The target was a MarR family DNA-binding transcriptional regulator from Alphaproteobacteria.

Target sequence: METIRTCISFQASAAAKTIARLSRNRLTPHGVTPIQFAVLQAVSEAEHQTAADIGAALMIDSATIVGVIDRLSAMDLIARAPDLTDRRINRLSLTAQGRAALPAMQAAMDALNAEVDSALGASAPDVRSSLQGLASLQLLQKD

Starting minibinder sequence: SKDEAYEKIQKLIDKGEDKIEEILEIYEEIEDYENLVDAIIEYAFYGSDPKVFEKLIEKYLKYFKKKDAESLLKNMKLPKKLQKKLRKVIKESQ

Computed backbone of the complex, before any changes:
């Protein structure tokens, strides 16, 4: 290892912090945080998912995802409804207010994605592909 | 107004310095407790200064609910003093 700046753990953390700050900046005028937007977007892609489904899709633990969903519900952006066949299961959908608000949030994040792609230039597709590979990385077991 | 407060917060974020304390004060002033709590959680995951993070949790503990305390205890290495306070939040939420 040459320096800590070349360590993959540091590089990944620094990149995540930078993108999180940019995302928060662009979403702030719309009254949501990046994690709240991620949940709203995931629900919009396939309604009637459970909190567990959303947490798995976003790679977020159950306590954290439930907390975020509770706050989005308090903001009247997401609603819970009991499953028709098993009332112990709650399924998520956007409220009317959530559906009305989401397009502006999507546009803000689409613009940020385009700005990042422009800054990366010709490397953008490879960078995005590599990030996906890192997120799903599995290394060979020892012992 | 909320619009004016959000513009101030956006400008503080753009400065790229540690303005989290000022941002949280604005959220509290406009009673945006949902974004206040999520901003602290985001700082915990992406921030670099554990002393600032611990100060923020202690200052705004009254806004944390059971699931928020469980999330922090599961995902963060915290001093024993702060762990005790978070476990108290979980116990008192029942």
């Amino acid at each position: 290892m040459e320096t800590i700046r070349t360590c993959i753990s540091f590089q990944a953390s620094a990149a995540a912090k930078t993108i999180a700050r940019l995302s928060r900046n662009r979403l702030t005028p719309h009254g949501v945080t990046p994690i709240q937007f991620a949940v709203l977007q995931a629900v919009s892609e396939a309604e009637h998912q459970t909190a567990a489904d959303i947490g798995a899709a976003l790679m977020i633990d159950s306590a954290t995802i439930v907390g975020v969903i509770d706050r989005l519900s308090a903001m009247d952006l997401i609603a819970r409804a009991p499953d028709l066949t098993d009332r112990r299961i709650n399924r998520l959908s956007l409220t009317a207010q959530g559906r009305a608000a989401l397009p502006a949030m999507q546009a803000a994040m689409d613009a940020l994605n385009a700005e990042v792609d422009s800054a990366l230039g010709a490397s953008a597709p490879d960078v995005r592909s590599s990030l996906q590979g890192l997120a799903s990385l599995q290394l060979l077991q020892k012992d | 107004s909320k619009d004016e407060a959000y513009e101030k917060i956006q400008k503080l974020i753009d400065k790229g310095e540690d303005k989290i304390e000022e941002i949280l004060e604005i959220y509290e002033e406009i009673e945006d407790y949902e974004n206040l709590v999520d901003a602290i959680i985001e700082y915990a995951f992406y921030g670099s200064d554990p002393k600032v993070f611990e100060k923020l949790i202690e200052k705004y503990l009254k806004y944390f609910k059971k699931k928020d305390a469980e999330s922090l205890l599961k995902n963060m290495k915290l001093p024993k003093k702060l762990q005790k306070k978070l476990r108290k939040v979980i116990k008192e939420s029942q």

All structures and binding outcomes here were predicted by computation, and none was measured.

The first mutant had serine in place of Ala39, a binder helix 3 residue that grazed target Thr33. Its predicted affinity rose relative to the starting design. Ser39 hydrogen-bonded to target Arg24, which gave up its salt bridge with binder Glu42. The small hydroxyl probably suited this polar spot, and the mutant became the parent sequence.

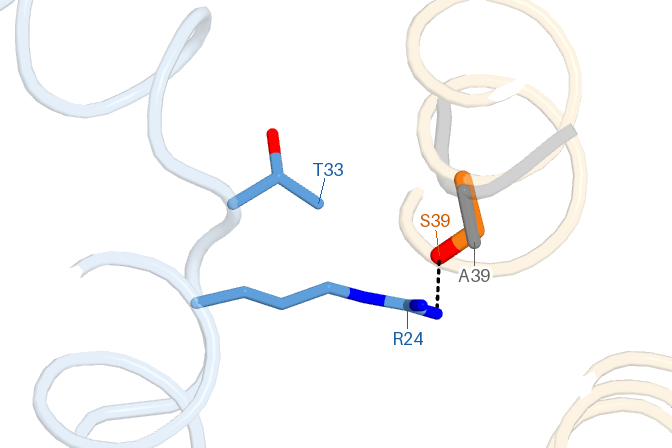
Serine in place of Ala39 near target Arg24 and Thr33, with the old side chain gray, the new one orange and target residues blue. Throughout, dashed lines are the polar contacts of just the one model drawn; some don't hold up in repeat predictions, and the text doesn't count them.

Next came alanine in place of Ile20 and arginine in place of Glu34. Ile20, in helix 2, brushed target Arg24, while Glu34, in helix 3, lay against target Arg71, Ala74 and Met75. Modelled binding came out far weaker than for the parent sequence. No reliable pose emerged. Repulsion from target Arg71 was plausible, as was lost packing within the binder.

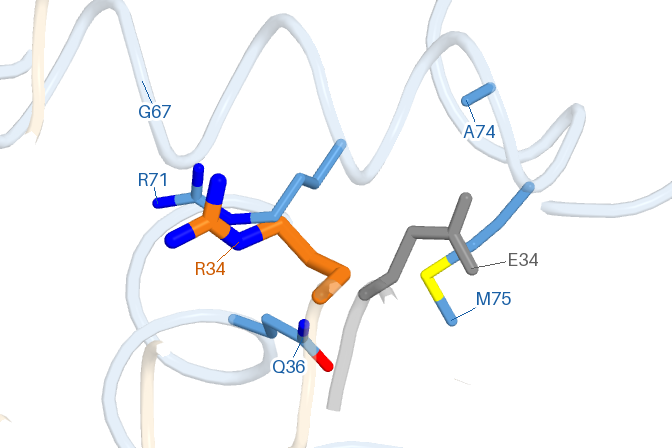
Arginine in place of Glu34, overlaid on the parent pose near target Arg71, Ala74 and Met75.

Arginine in place of Ile13 was paired with phenylalanine in place of Asp38. Ile13, in helix 1, rested on target Arg21, Arg24 and Asn25. Asp38, in helix 3, touched target Thr33, hydrogen-bonded to Gln36 and formed a salt bridge with Arg71. The affinity estimate showed a steep decline. The binder could not be placed with confidence. Adding positive charge among arginines or removing a charge pair could each have been responsible.

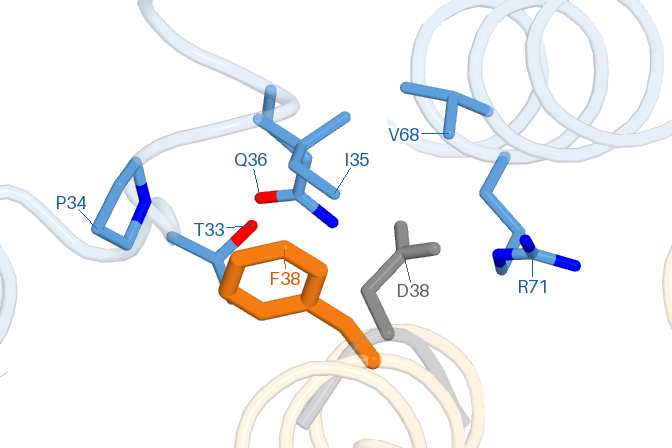
Phenylalanine in place of Asp38, overlaid on the parent pose near target Thr33, Gln36 and Arg71.

Another mutant had serine in place of both Lys67 and Met76. Lys67, in helix 5, leaned on target Ala63 and Val66, and loop residue Met76 had no lasting target contact. In the calculations, the pair appeared to boost binding greatly. Ser67 still met Val66, and Ser76 stayed unengaged. Binder Asn75 gained a hydrogen bond to target Thr64, although binder Asn35 and Asp38 lost some contacts. Shedding a long, positive side chain may have helped helix 5 settle, but neither replacement was tested alone. Both entered the parent sequence.

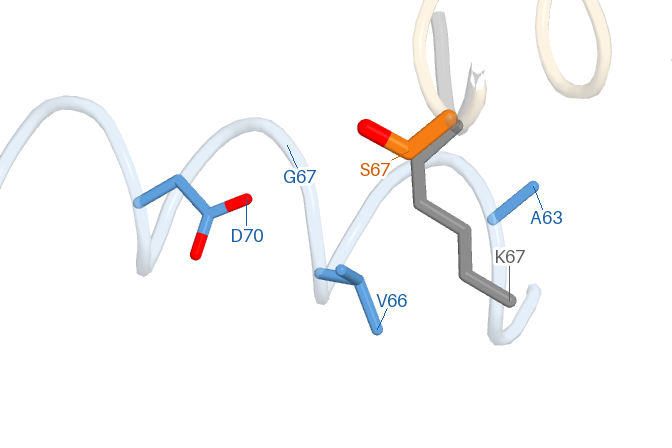
Serine in place of Lys67 near target Ala63, Val66, Gly67 and Asp70.

Methionine in place of Glu34 came with phenylalanine in place of Tyr46. Glu34 now touched target Arg71 and Met75, and Tyr46, further along helix 3, covered target Ala16 and Ala20. The net prediction was poorer binding. Met34 added contact with target Ala74 and Phe46 with target Lys17, while binder Asp14 lost a salt bridge to target Arg21. The extra packing apparently did not make up for the missing polar groups.

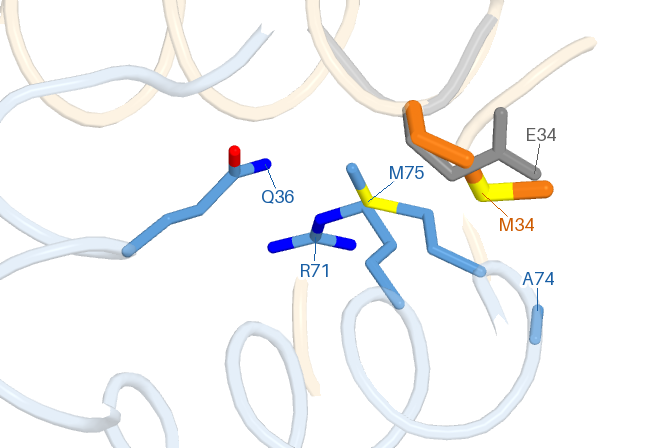
Methionine in place of Glu34 near target Arg71, Ala74 and Met75.

Serine then went in place of both Glu34, which met target Arg71 and Met75, and Asn35, which hydrogen-bonded to the backbone of target Gly31. Expected affinity stayed about level with the parent sequence, which was kept. Ser34 touched Arg71 and hydrogen-bonded to target Gln36, Ser35 only skimmed the surface, and binder Asp38 reached target Ile35. Gains and losses may have cancelled.

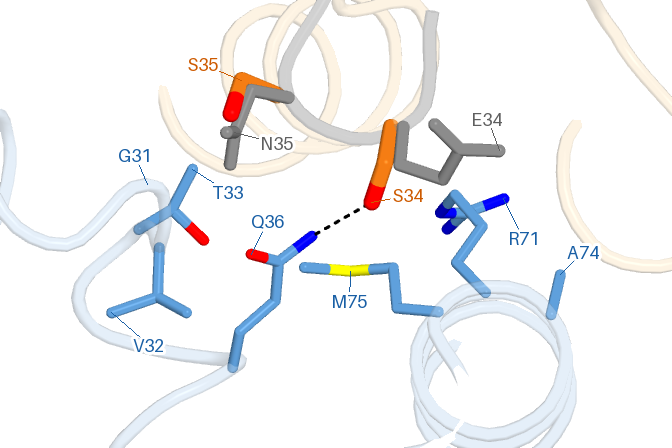
Serines in place of Glu34 and Asn35 near target Gly31, Gln36 and Arg71.

Tryptophan in place of Tyr6 accompanied aspartate in place of Glu34. Tyr6, in helix 1, lay across target Thr28, Pro29 and Gly31, and Glu34 against target Arg71 and Met75. Computed binding came out far weaker. Both new residues kept those partners. Binder Asn35 regained target Thr33 and Gln36, and binder Asp14 lost its salt bridge. These contacts did not explain so large a drop.

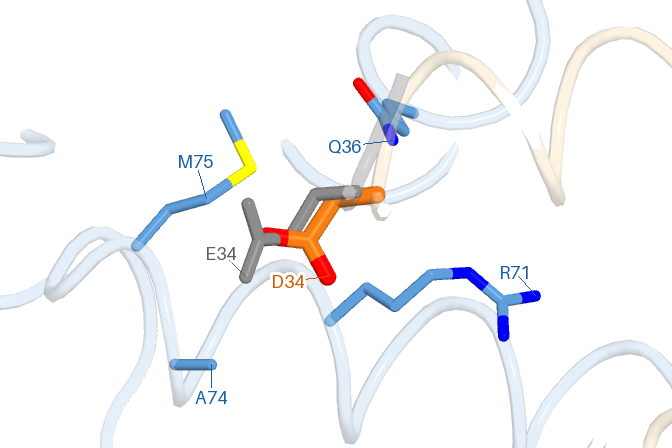
Aspartate in place of Glu34 near target Arg71 and Met75.

The next mutant had isoleucine in place of Val37, which pressed on target Arg71 from helix 3, and tyrosine in place of Ser48, a loop residue grazing target Lys17. Estimated affinity showed no real departure from the parent sequence. Ile37 kept the Arg71 contact and Tyr48 found no stable partner, so the added bulk seemed to offer little. Neither was retained.

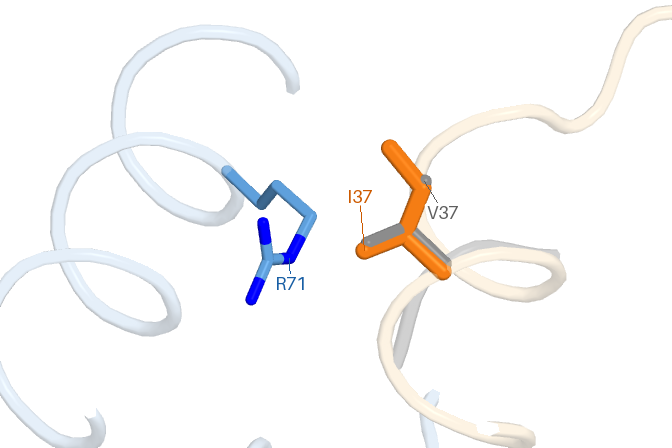
Isoleucine in place of Val37 beside target Arg71.

Valine was tried alone in place of Asp38, the partner of target Gln36 and Arg71. According to the model, it appeared to compromise binding severely. Val38 touched both residues and target Thr33, but made neither the hydrogen bond nor the salt bridge. Arg71 paired with binder Glu34 instead and came close to positively charged binder Lys65. Nonpolar contact was evidently a poor substitute for the carboxylate.

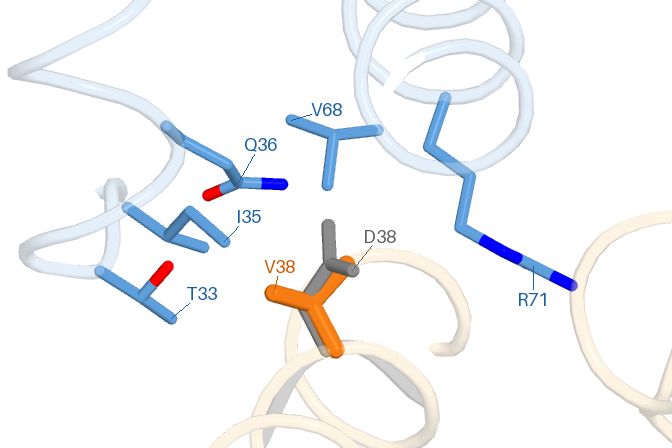
Valine in place of Asp38 near target Thr33, Gln36 and Arg71.

Glutamate in place of Asp38, again opposite target Gln36 and Arg71, was combined with valine in place of Glu70, a helix 5 residue brushing target Ala63. The bottom line was much poorer predicted binding. Glu38 kept the salt bridge but lacked the Gln36 hydrogen bond, Val70 settled against Ala63, and binder Asp14 lost its salt bridge. The longer acid may have fitted less well, though Val70 could also have contributed.

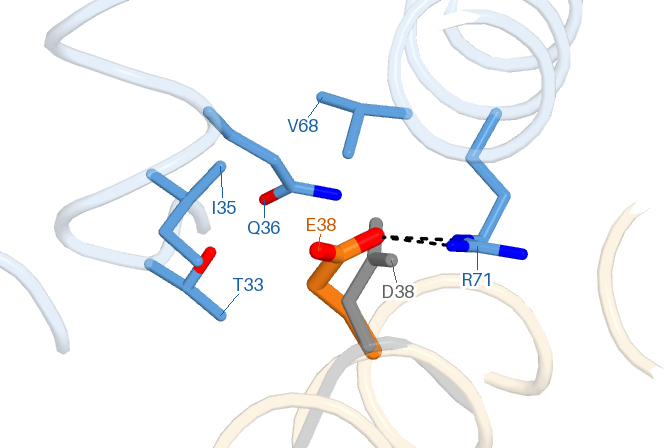
Glutamate in place of Asp38 near target Thr33, Gln36 and Arg71.

Valine in place of Ile20 and aspartate in place of Glu70 shortened side chains that only just reached target Arg24 and Ala63, respectively. Predicted affinity fell relative to the parent sequence. Val20 lost its contact, and Asp70 remained marginal. Binder Glu42 traded hydrogen bonds with target Thr33 and the Ile35 backbone for a salt bridge to Arg24, and binder Ile13 left target Arg21. The cost may therefore have been indirect.

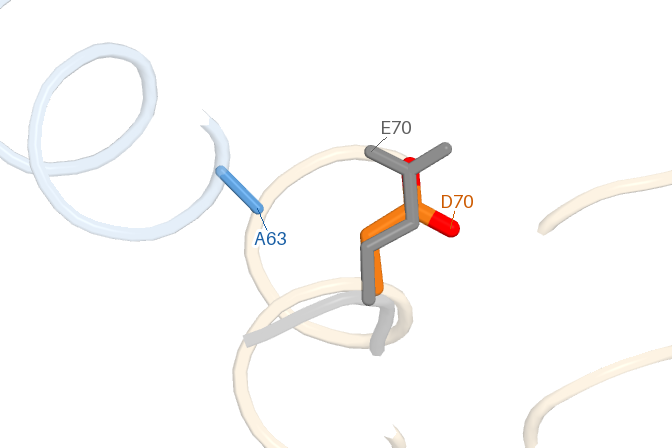
Aspartate in place of Glu70 beside target Ala63.

Alanine was then put back in place of Ser39, which hydrogen-bonded to target Arg24. Modelled binding came out weaker. Ala39 made no persistent target contact, and binder Glu42 lost its hold on target Thr33 and Ile35. This suggested that serine, by engaging Arg24, helped orient Glu42 toward those residues. Ser39 stayed.

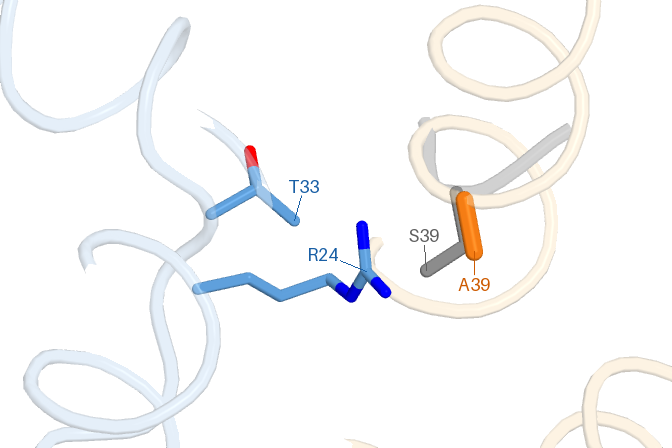
Alanine in place of Ser39 near target Arg24 and Thr33.

Glutamate went in place of both Asp38, bonded to target Gln36 and Arg71, and Tyr46, seated on target Ala16 and Ala20. The affinity prediction registered a decline. This time Glu38 kept both polar interactions, while Glu46 left the alanines for a salt bridge with target Arg24. Uncovering that nonpolar patch or lengthening the acid at position 38 may have outweighed the new pairing.

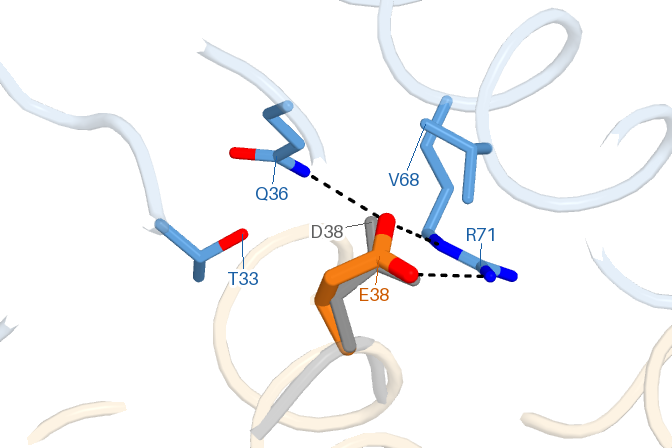
Glutamate in place of Asp38 near target Gln36, Val68 and Arg71.

Aspartate was tested in place of Asn35, whose side chain hydrogen-bonded to the backbone of target Gly31. By computation, it appeared to impair binding heavily. No dependable complex was obtained. Asparagine can donate a hydrogen bond to a backbone carbonyl, whereas charged aspartate cannot, which offered a likely reason.

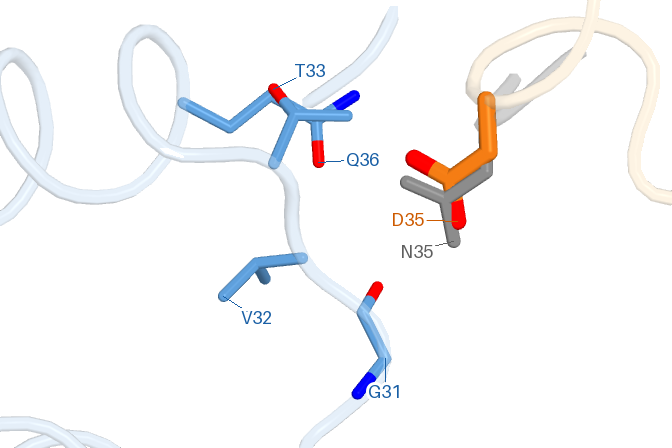
Aspartate in place of Asn35, overlaid on the parent pose near target Gly31, Thr33 and Gln36.

Tyrosine in place of Phe45 was paired with proline in place of Tyr46. These helix 3 rings met target Ile35 and Thr64, and target Ala16 and Ala20, respectively. The overall prediction was far poorer binding. The binder's placement was uncertain. Proline probably disturbed the helix as well as removing a ring, although the hydroxyl of Tyr45 could also have interfered.

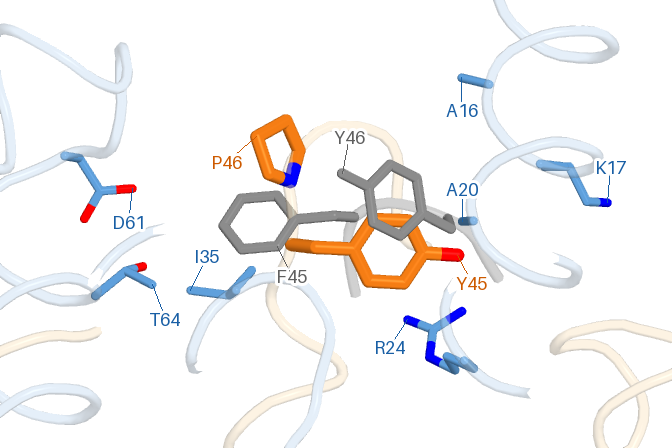
Tyrosine in place of Phe45 and proline in place of Tyr46 near target Ala16, Ala20, Ile35 and Thr64.

Glycine in place of Glu34 removed the side chain lying against target Arg71 and Met75. For this mutant, expected affinity fell. Gly34 only skimmed target Gln36 and Arg71, and binder Asp14 lost its salt bridge. Unlike serine, glycine offered no compensating hydrogen bond, and it may also have loosened the helix.

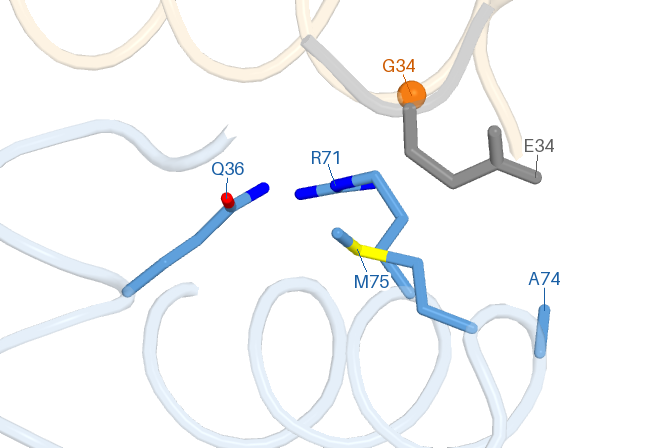
Glycine in place of Glu34 near target Gln36, Arg71 and Met75.

Threonine in place of Ile13 came with glutamine in place of Asp32. Ile13 rested on target Arg21, Arg24 and Asn25, while loop residue Asp32 had no regular target partner. Predicted binding came out stronger than for the parent sequence. Thr13 kept the same neighbours, and Gln32 brushed target Gly31. Binder Asn35 regained target Thr33 and a hydrogen bond to Gln36, and binder Asp38 reached target Ile35. The salt bridge of binder Asp14 disappeared here too, so its loss alone was unlikely to explain earlier declines. Threonine may have suited its polar surroundings, or removing the loop charge may have helped. Both replacements were carried forward.

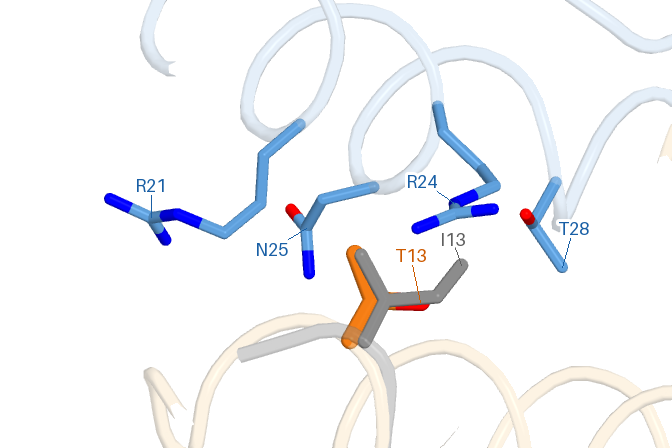
Threonine in place of Ile13 near target Arg21, Arg24 and Asn25.

Asparagine in place of Asp38 was combined with serine in place of Glu70. Asp38 engaged target Ile35, Gln36 and Arg71, and Glu70 grazed target Ala63. The computed affinity showed a sharp decline from the parent sequence. No trustworthy pose was found. A neutral amide cannot form a salt bridge with Arg71, which was the likelier cause, though the replacements were not separated.

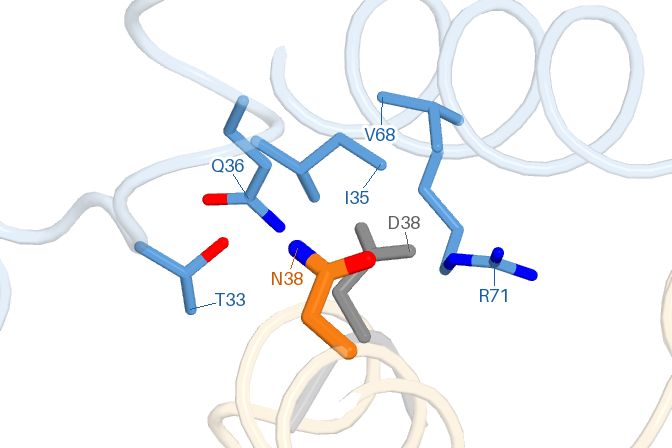
Asparagine in place of Asp38, overlaid on the parent pose near target Ile35, Gln36 and Arg71.

The best design carried Thr13, Gln32, Ser39, Ser67 and Ser76. Its interface was modelled with confidence, and it was predicted to bind far better than the start.

Final sequence: SKDEAYEKIQKLTDKGEDKIEEILEIYEEIEQYENLVDSIIEYAFYGSDPKVFEKLIEKYLKYFKKSDAESLLKNSKLPKKLQKKLRKVIKESQ

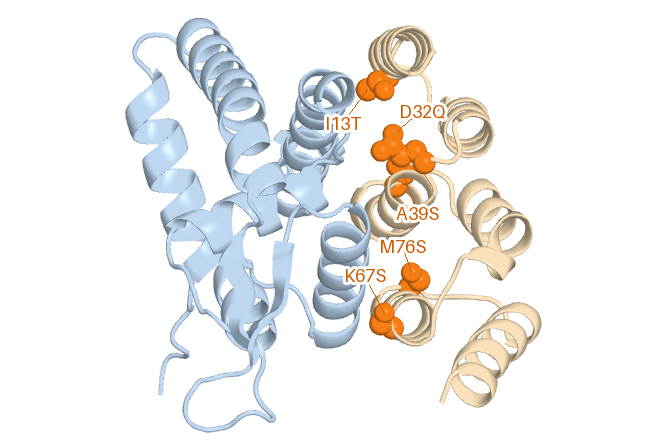
The final complex, with the target pale blue, the binder pale orange and side chains differing from the start as orange spheres.

The predictions favored a polar centre on binder helix 3: aspartate at 38 for target Gln36 and Arg71, asparagine at 35 for the target Gly31 backbone, and glutamate at 42 for target Thr33 and Ile35. Serine was preferred to alanine at 39, although its bond to target Arg24 was not among the final contacts. No mutant that replaced binder Glu34 improved on its parent. Around this centre, binder Tyr6, Phe45 and Tyr46 supplied aromatic packing, while binder Asp68 paired with target Arg71, and binder Ser71 and Asn75 hydrogen-bonded to target Thr64. Small polar residues at binder positions 13 and 67 were favored, each alongside a second replacement. The predictions argued against removing the charge at 38, placing an acid at 35 or using glycine at 34. Less certainly, because the evidence came from paired replacements, they also disfavored a longer acid at 38, arginine facing target arginines, a smaller residue at 20 and proline at 46.